Student: A histidine sits near a tryptophan on one helix of this target, a winged helix-turn-helix transcriptional regulator from Sediminibacterium. What suits such a surface?

The target: MVTTNFNSRFIDNPLNCPVTRAMSIIGGKWKPIILNCIGDKQIRFGKLNQIIPSISNKVLSSELKEMENFGLIKRVEYTEMPPRVEYSLTTAGKTLLPILHELASWGNTNTAKKIIKEFA

The starting nanobody, numbered sequentially rather than by an antibody scheme: QVQLQESGGGLVQPGGSLRLSCAASGLDFKYYDASWYRQAPGKERELVATTSGLGIVIQYADSVKGRFTISRDNAKNTVSLQMNSLKPEDTAVYYCNLRRLEYWGAEDYWGQGTQVTVSS

This is the structural model for those sequences.
């Protein structure tokens, strides 16, 4: 593979751009929040909803379903009364955590705060 | 049990240099922003420098830019502060801080502090 091969094919189509592809998977308001909230834990839907009070049950459910379909999280159902369902990150999902923490660190800079304050 | 141990403080003449070090144990170091804060007598604690978990996002207080360099070694679970061209105004207790930003808040750990004194 030659380094020049990488430039024209990937850049000419936005979905060939690795950053654009990543954002197609984890972009939006809720998926980064949910990934961080799950972290290294195994956690119930109700607890996620408690931690993220601004998300509706319907939206949380649909976000979790999509993240499961992407292979970022796994859903485990325990046979007890009432049934208990818990979520955890897959190996693939866990690889995103350090990246999300870097994004959070940038979001916490004075530069990022000024931008939000000026344009919110 | 999380532990932070600072070292490297001391007495130095103006224009001199010191290197502070902070060793961490009991946590997964790469998930934490690592920072140095300082507090002079009668003053509020202020941020000196911070580096994100992977070292990509780095910030310095204006008063130390160009003179101080923060670095981390995730293999050794250490964060260091190289302080050059020291001034009497840099005299303070320097504290190591590890912070992990979560949706629901921040997880903070503080060291005990190490004294830096810059005087003739």
């Amino acid at each position: 593979m030659v380094t020049t091969n990488f430039n024209s094919r990937f850049i000419d189509n936005p979905l060939n751009c690795p950053v654009t592809r990543a954002m197609s998977i984890i972009g939006g308001k809720w998926k980064p929040i949910i990934l961080n909230c799950i972290g290294d834990k195994q956690i119930r839907f109700g607890k996620l909803n408690q931690i993220i009070p601004s998300i509706s049950n319907k939206v949380l459910s649909s976000e979790l379903k999509e993240m499961e379909n992407f292979g970022l999280i796994k859903r485990v159902e325990y046979t007890e009364m009432p049934p208990r369902v818990e979520y955890s990150l897959t190996t693939a999902g866990k690889t995103l955590l350090p990246i999300l923490h870097e994004l959070a660190s940038w979001g916490n800079t004075n530069t990022a705060k000024k931008i939000i304050k000026e344009f919110a | 049990q999380v532990q932070l141990q600072e070292s490297g403080g001391g007495l130095v003449q103006p224009g001199g240099s010191l290197r502070l070090s902070c060793a961490a144990s009991g946590l997964d170091f790469k998930y934490y922003d690592a920072s140095w804060y300082r507090q002079a007598p009668g003053k509020e604690r202020e941020l000196v420098a911070t580096t994100s978990g992977l070292g990509i996002v780095i910030q310095y207080a204006d008063s130390v830019k160009g003179r101080f360099t923060i670095s981390r070694d995730n293999a050794k679970n250490t964060v260091s502060l190289q302080m050059n061209s020291l001034k009497p105004e840099d005299t303070a207790v320097y504290y190591c801080n590890l912070r992990r930003l979560e949706y629901w808040g921040a997880e903070d750990y503080w060291g005990q502090g190490t004294q830096v004194t810059v005087s003739s």

Tutor: Histidine offers both ring packing and hydrogen bonds. Every structure and outcome here is a model's prediction, with nothing measured in a laboratory.

Student: What about the binder swaps D33T in CDR1 and G53I in CDR2?

Tutor: That candidate ranks worse. It loses a charge and a flexible glycine, but neither it nor the start has a reliable pose, so contacts cannot explain why.

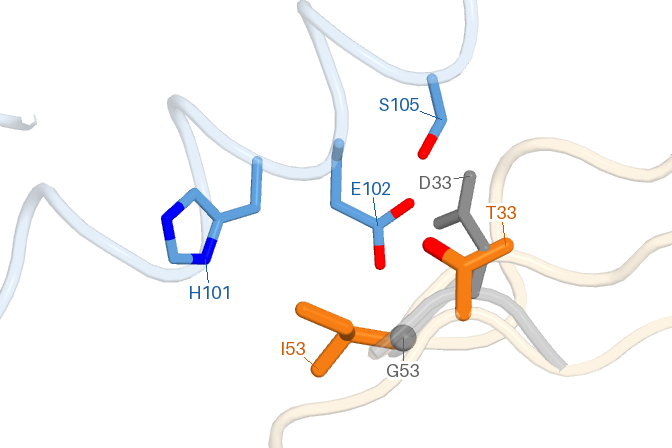
G53I and D33T near target H101, E102 and S105, with old side chains gray, new ones orange and target residues blue. Each close-up shows one of several predicted models, with close polar atoms joined by dashes; only those that persist from model to model count as bonds in the text.

Student: And S52T, with E102Y in the binder's CDR3?

Tutor: The predicted effect is negative. Both add bulk and one removes an acid, yet the placement stays uncertain.

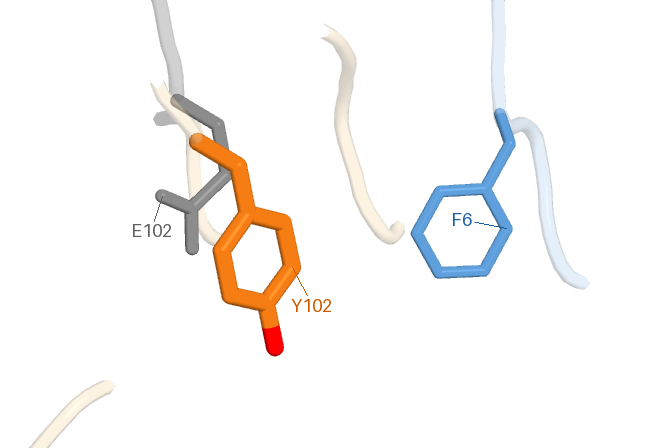
E102Y near target F6, with the old binder laid onto the new pose.

Student: Suppose the binder takes L54R, E102T and Y103F.

Tutor: The modelled interaction gets weaker. The loops become more positive and still find no settled position.

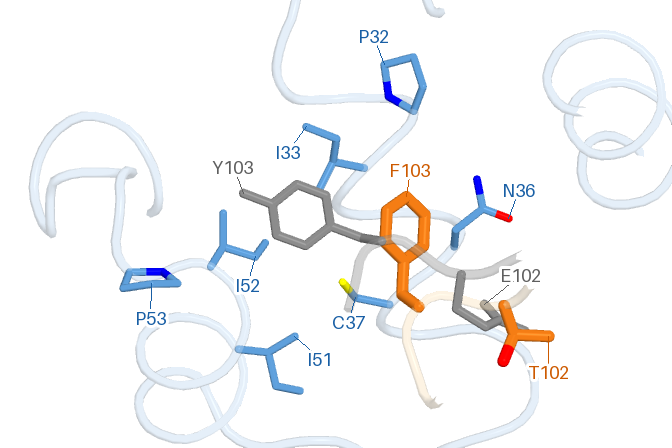
Y103F and E102T near target I33, C37, I51 and I52.

Student: What do two tyrosines do, G53Y and W104Y?

Tutor: They rank worse. Tyrosine can both pack and hydrogen-bond, but no dependable contacts emerge.

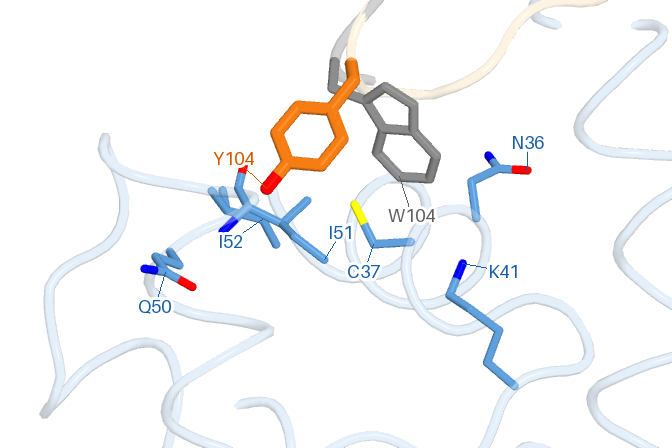
W104Y near target N36, C37, I51 and I52.

Student: How about L54R, I56L and Y103L?

Tutor: These are predicted to diminish binding. CDR2 gains a charge and CDR3 loses a ring, with no pose firm enough to interpret.

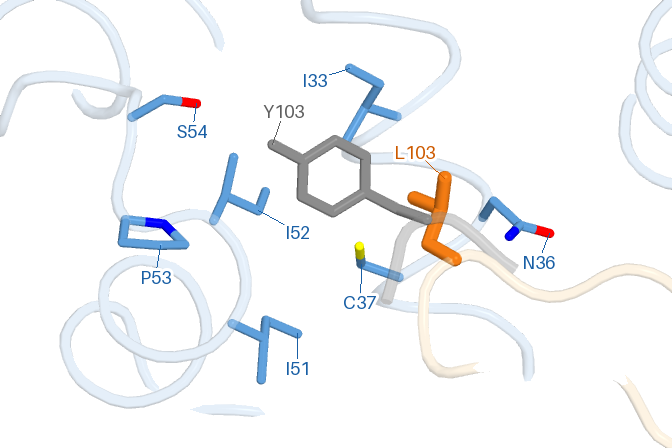
Y103L near target I33, I52 and S54.

Student: And L54F with Y103D?

Tutor: The pair is predicted to be harmful. A ring enters CDR2 and an acid replaces one in CDR3, without resolving the pose. The start remains the best design so far.

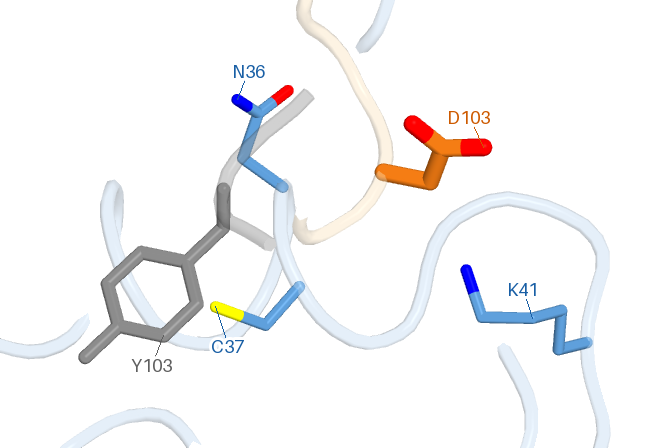
Y103D near target N36, C37 and K41, with the old binder laid onto the new pose.

Student: What happens with F29W, G53Y and L101F?

Tutor: This candidate ranks better and becomes the best design so far, with a pose we can read. Binder F101 rests against target A104, whose small side chain plausibly leaves room for a ring. Binder Y53 makes a backbone hydrogen bond to target E102, while binder W29 has no lasting contact. No swap earns sole credit, and G53Y also appeared in a losing candidate.

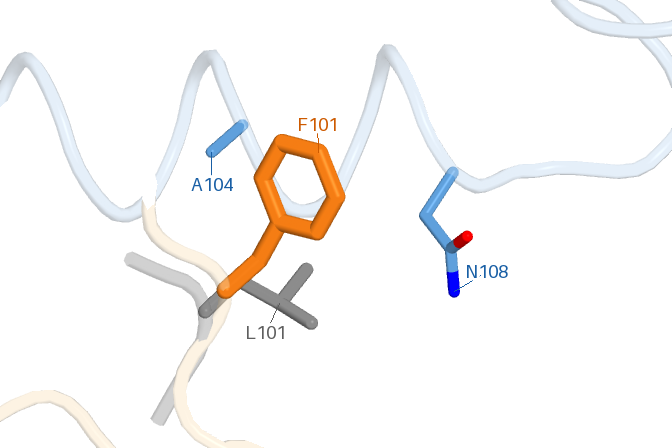
L101F near target A104 and N108.

Student: From that design, what of V57F and F101A?

Tutor: The modelled interaction gets much weaker, and the pose becomes unreliable. Binder V57 lay against target S105 and W106, where phenylalanine may be too large. Alanine at binder 101 may also leave a gap over target A104.

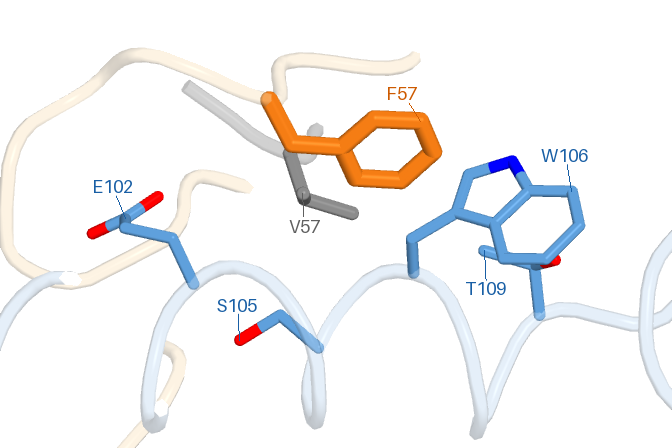
V57F near target S105, W106 and T109.

Student: And Y31N with Y103F?

Tutor: They rank far worse, with no trustworthy pose. Binder Y31 covered target L97, P98 and H101, a surface asparagine is probably too small and polar to match. Binder Y103 packed against target I33 and I52 and hydrogen-bonded to S54; phenylalanine keeps the ring but lacks the hydroxyl.

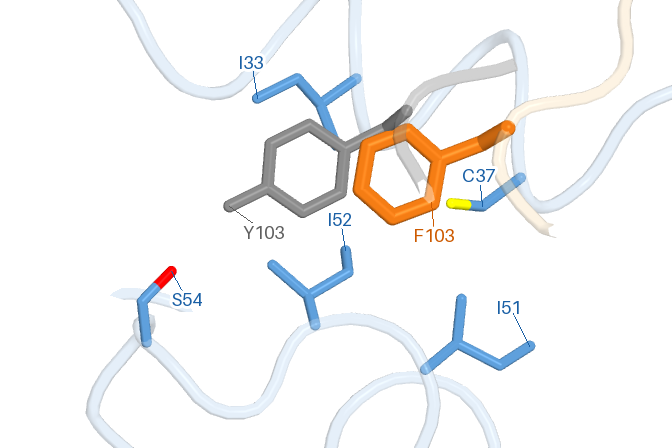
Y103F near target I33, I52 and S54.

Student: What about Y53R and L54M in CDR2?

Tutor: The predicted effect is strongly negative, and the placement is lost. Both old residues made backbone hydrogen bonds to target E102, and binder L54 also packed against it. Arginine might seem a natural partner for glutamate, but preserving the loop's shape may matter more.

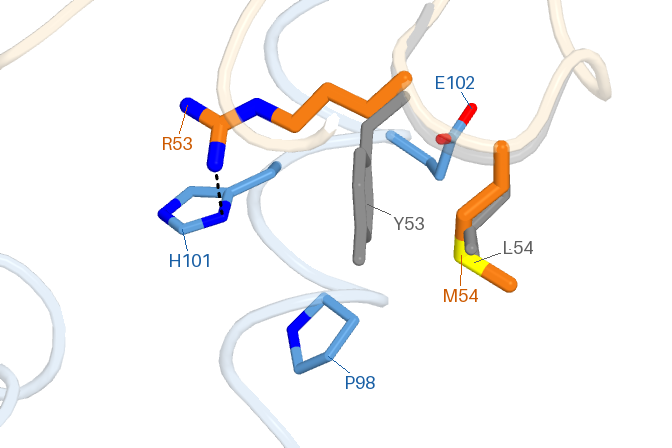
L54M and Y53R near target P98, H101 and E102.

Student: Take Y31F, L54V and F101L.

Tutor: Together they are predicted to diminish binding greatly, leaving no clear pose. These modest changes disturb three contact points: target L97, P98 and H101 under binder 31, E102 beside binder 54, and A104 under binder 101. Staying hydrophobic is apparently not enough.

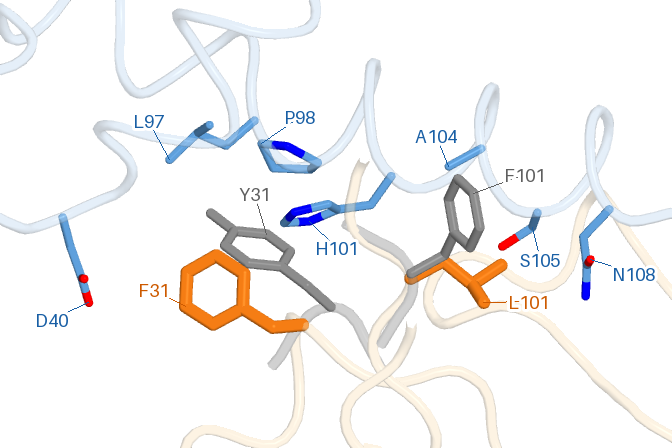
F101L and Y31F near target L97, P98, H101 and A104.

Student: How do Y31S and Y103K fare?

Tutor: Far worse in the ranking, and without a stable placement. Serine is too short to cover target L97 and P98 as tyrosine did, and lysine brings a charge toward target I33 and I52. Either could be responsible.

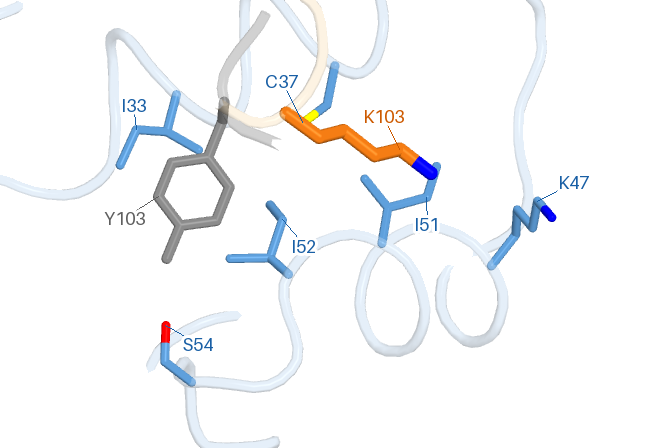
Y103K near target I33, I52 and S54, with the variant laid onto the earlier design's pose.

Student: And Y53L, I56V and F101P?

Tutor: They are predicted to be very harmful, and the pose is again uncertain. Binder Y53 and I56 both met target E102. Proline removes the ring over target A104 and constrains the backbone, which could reshape CDR3.

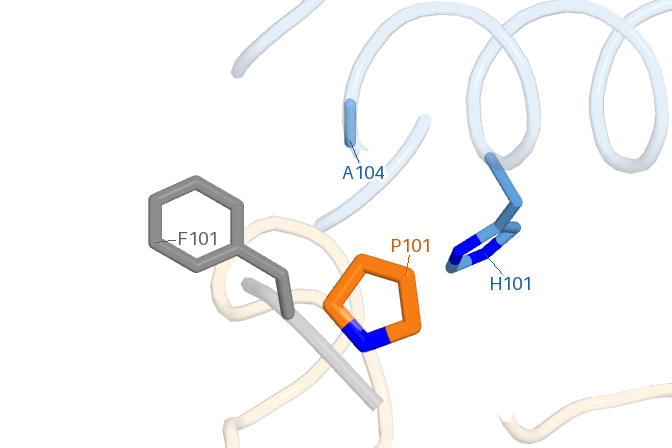
F101P near target H101 and A104.

Student: What comes of Y32L and W104M?

Tutor: The predicted effect is positive, and both carry forward. Binder Y32 had no regular contact, whereas L32 grazes target H101. Binder W104 packed against target C37 and I51, while M104 only brushes I51. Elsewhere, binder Y31 gains a backbone hydrogen bond to target H101, and binder R100 stops packing there. Smaller side chains may let the loops settle differently around that histidine.

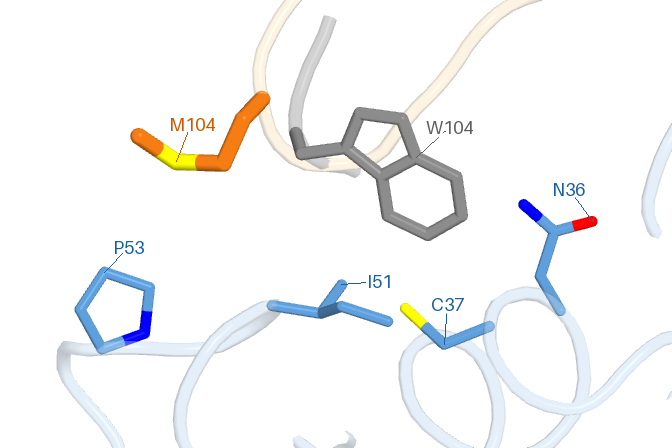
W104M near target C37 and I51.

Student: Building on that, what about D28T, K30I, L54A and R99K?

Tutor: This is predicted to boost binding substantially and becomes the best design so far. Binder A54 keeps the backbone bond and packing with target E102 but gives up L54's contact with P98. Binder T28 now brushes target D40, so removing the aspartate may ease repulsion. Binder 30 still has no steady partner, and binder 99 loses a faint touch on target N108.

Meanwhile, binder W29 settles against target G39, D40 and L97, and binder I56 leaves target E102. The tryptophan's new packing could explain the gain, though no swap is isolated.

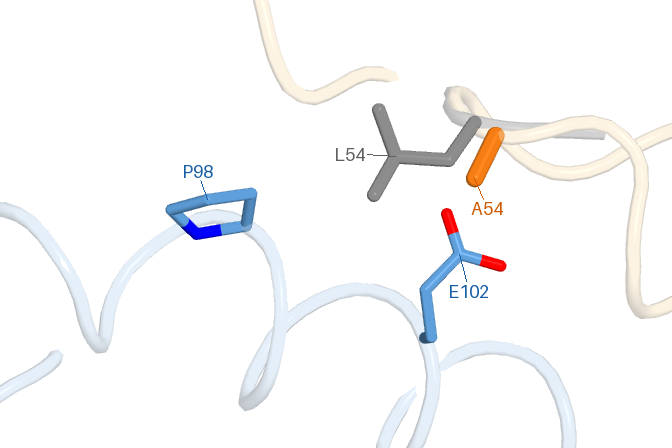
L54A near target P98 and E102.

Student: What do S52H and V57H do to that design?

Tutor: The modelled interaction gets far weaker, with no dependable pose. Binder S52 hydrogen-bonded to target E102, and binder V57 fitted against target S105 and W106. Rings may crowd both spots, which would agree with the earlier V57F candidate.

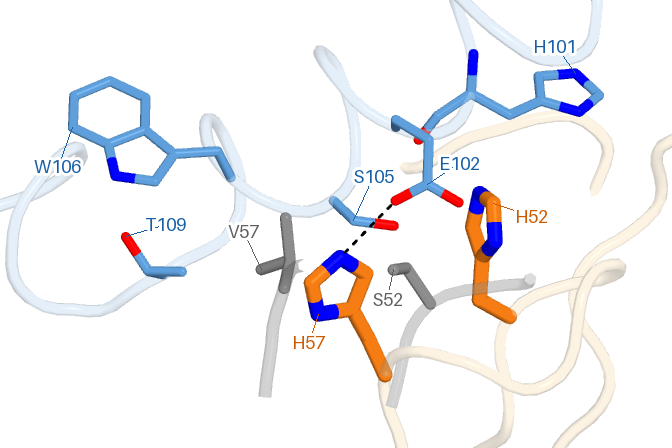
S52H and V57H near target E102, S105 and W106.

Student: And Y31F, D33L, G55L and Y103V?

Tutor: That candidate ranks much worse and loses its placement. Leucine cannot reproduce binder D33's hydrogen bonds to target H101 and S105. Valine lacks binder Y103's reach toward target I33, I52 and S54. Binder Y31 also loses its hydroxyl, and G55, though without steady contacts, may have given CDR2 useful flexibility.

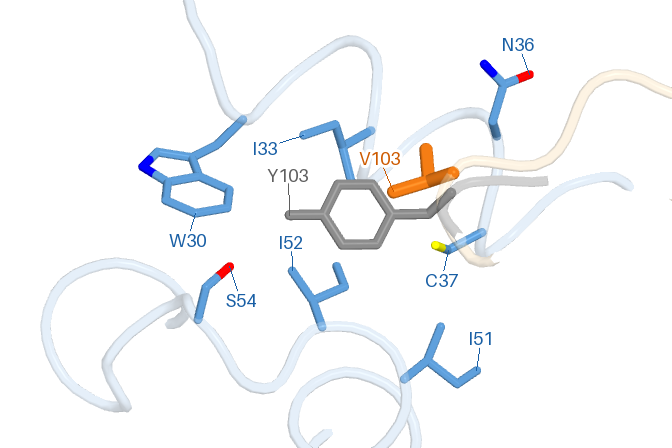
Y103V near target I33, I52 and S54.

Student: What about W29F with A54R?

Tutor: The predicted effect is sharply negative, and no convincing pose remains. Phenylalanine may not span target G39, D40 and L97 as tryptophan did. Arginine may crowd target E102 despite its opposite charge, though the two effects cannot be separated.

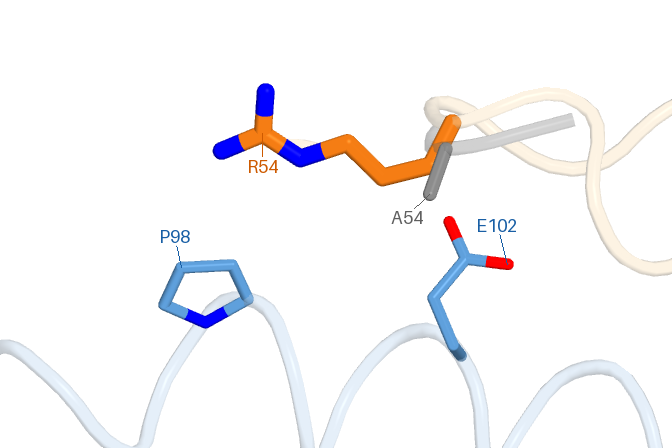
A54R near target P98 and E102.

Student: Which design comes out best overall?

Tutor: The one carrying D28T, F29W, K30I, Y32L, G53Y, L54A, R99K, L101F and W104M. It ranks far better than the start, with a moderately confident predicted interface.

Its sequence: QVQLQESGGGLVQPGGSLRLSCAASGLTWIYLDASWYRQAPGKERELVATTSYAGIVIQYADSVKGRFTISRDNAKNTVSLQMNSLKPEDTAVYYCNLKRFEYMGAEDYWGQGTQVTVSS

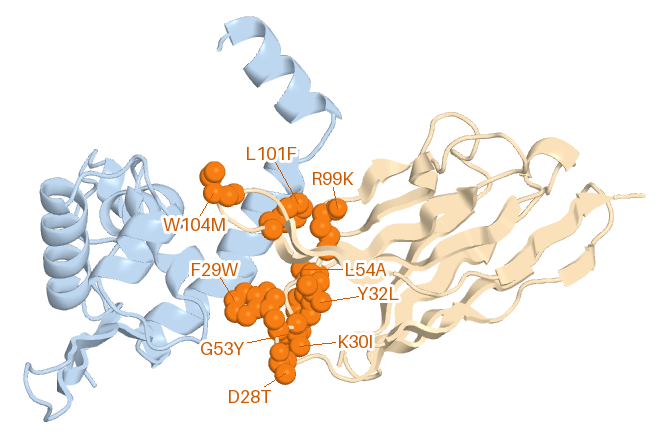
The whole final complex, target pale blue and binder pale orange, with side chains that differ from the start as orange spheres.

Student: So what does this target want from a binder?

Tutor: The predictions favor aromatic packing around a hydrogen-bonded center. Binder W29 covers target G39, D40 and L97; binder Y31 covers target L97, P98 and H101; and binder F101 covers target H101, A104, S105 and N108. Binder Y103 supplies a ring for target I33 and I52 and a hydrogen bond for S54.

At the center, they favor short polar side chains: binder D33 for target H101 and S105, and binder S52 for target E102. The backbone at binder Y53 and A54 also holds that glutamate, and alanine suffices at 54. Compact binder V57 suits target S105 and W106, while binder Q59 reaches target T109 and the backbone of N110. Binder R100 sits near target K41, a possible repulsion that no swap tests.

Since swaps always come in groups, the cautions are inferences. The predictions argue against replacing those four aromatics, putting rings at binder 52 or 57, making binder 33 hydrophobic, or placing arginine at binder 53 or 54 just because a glutamate is nearby.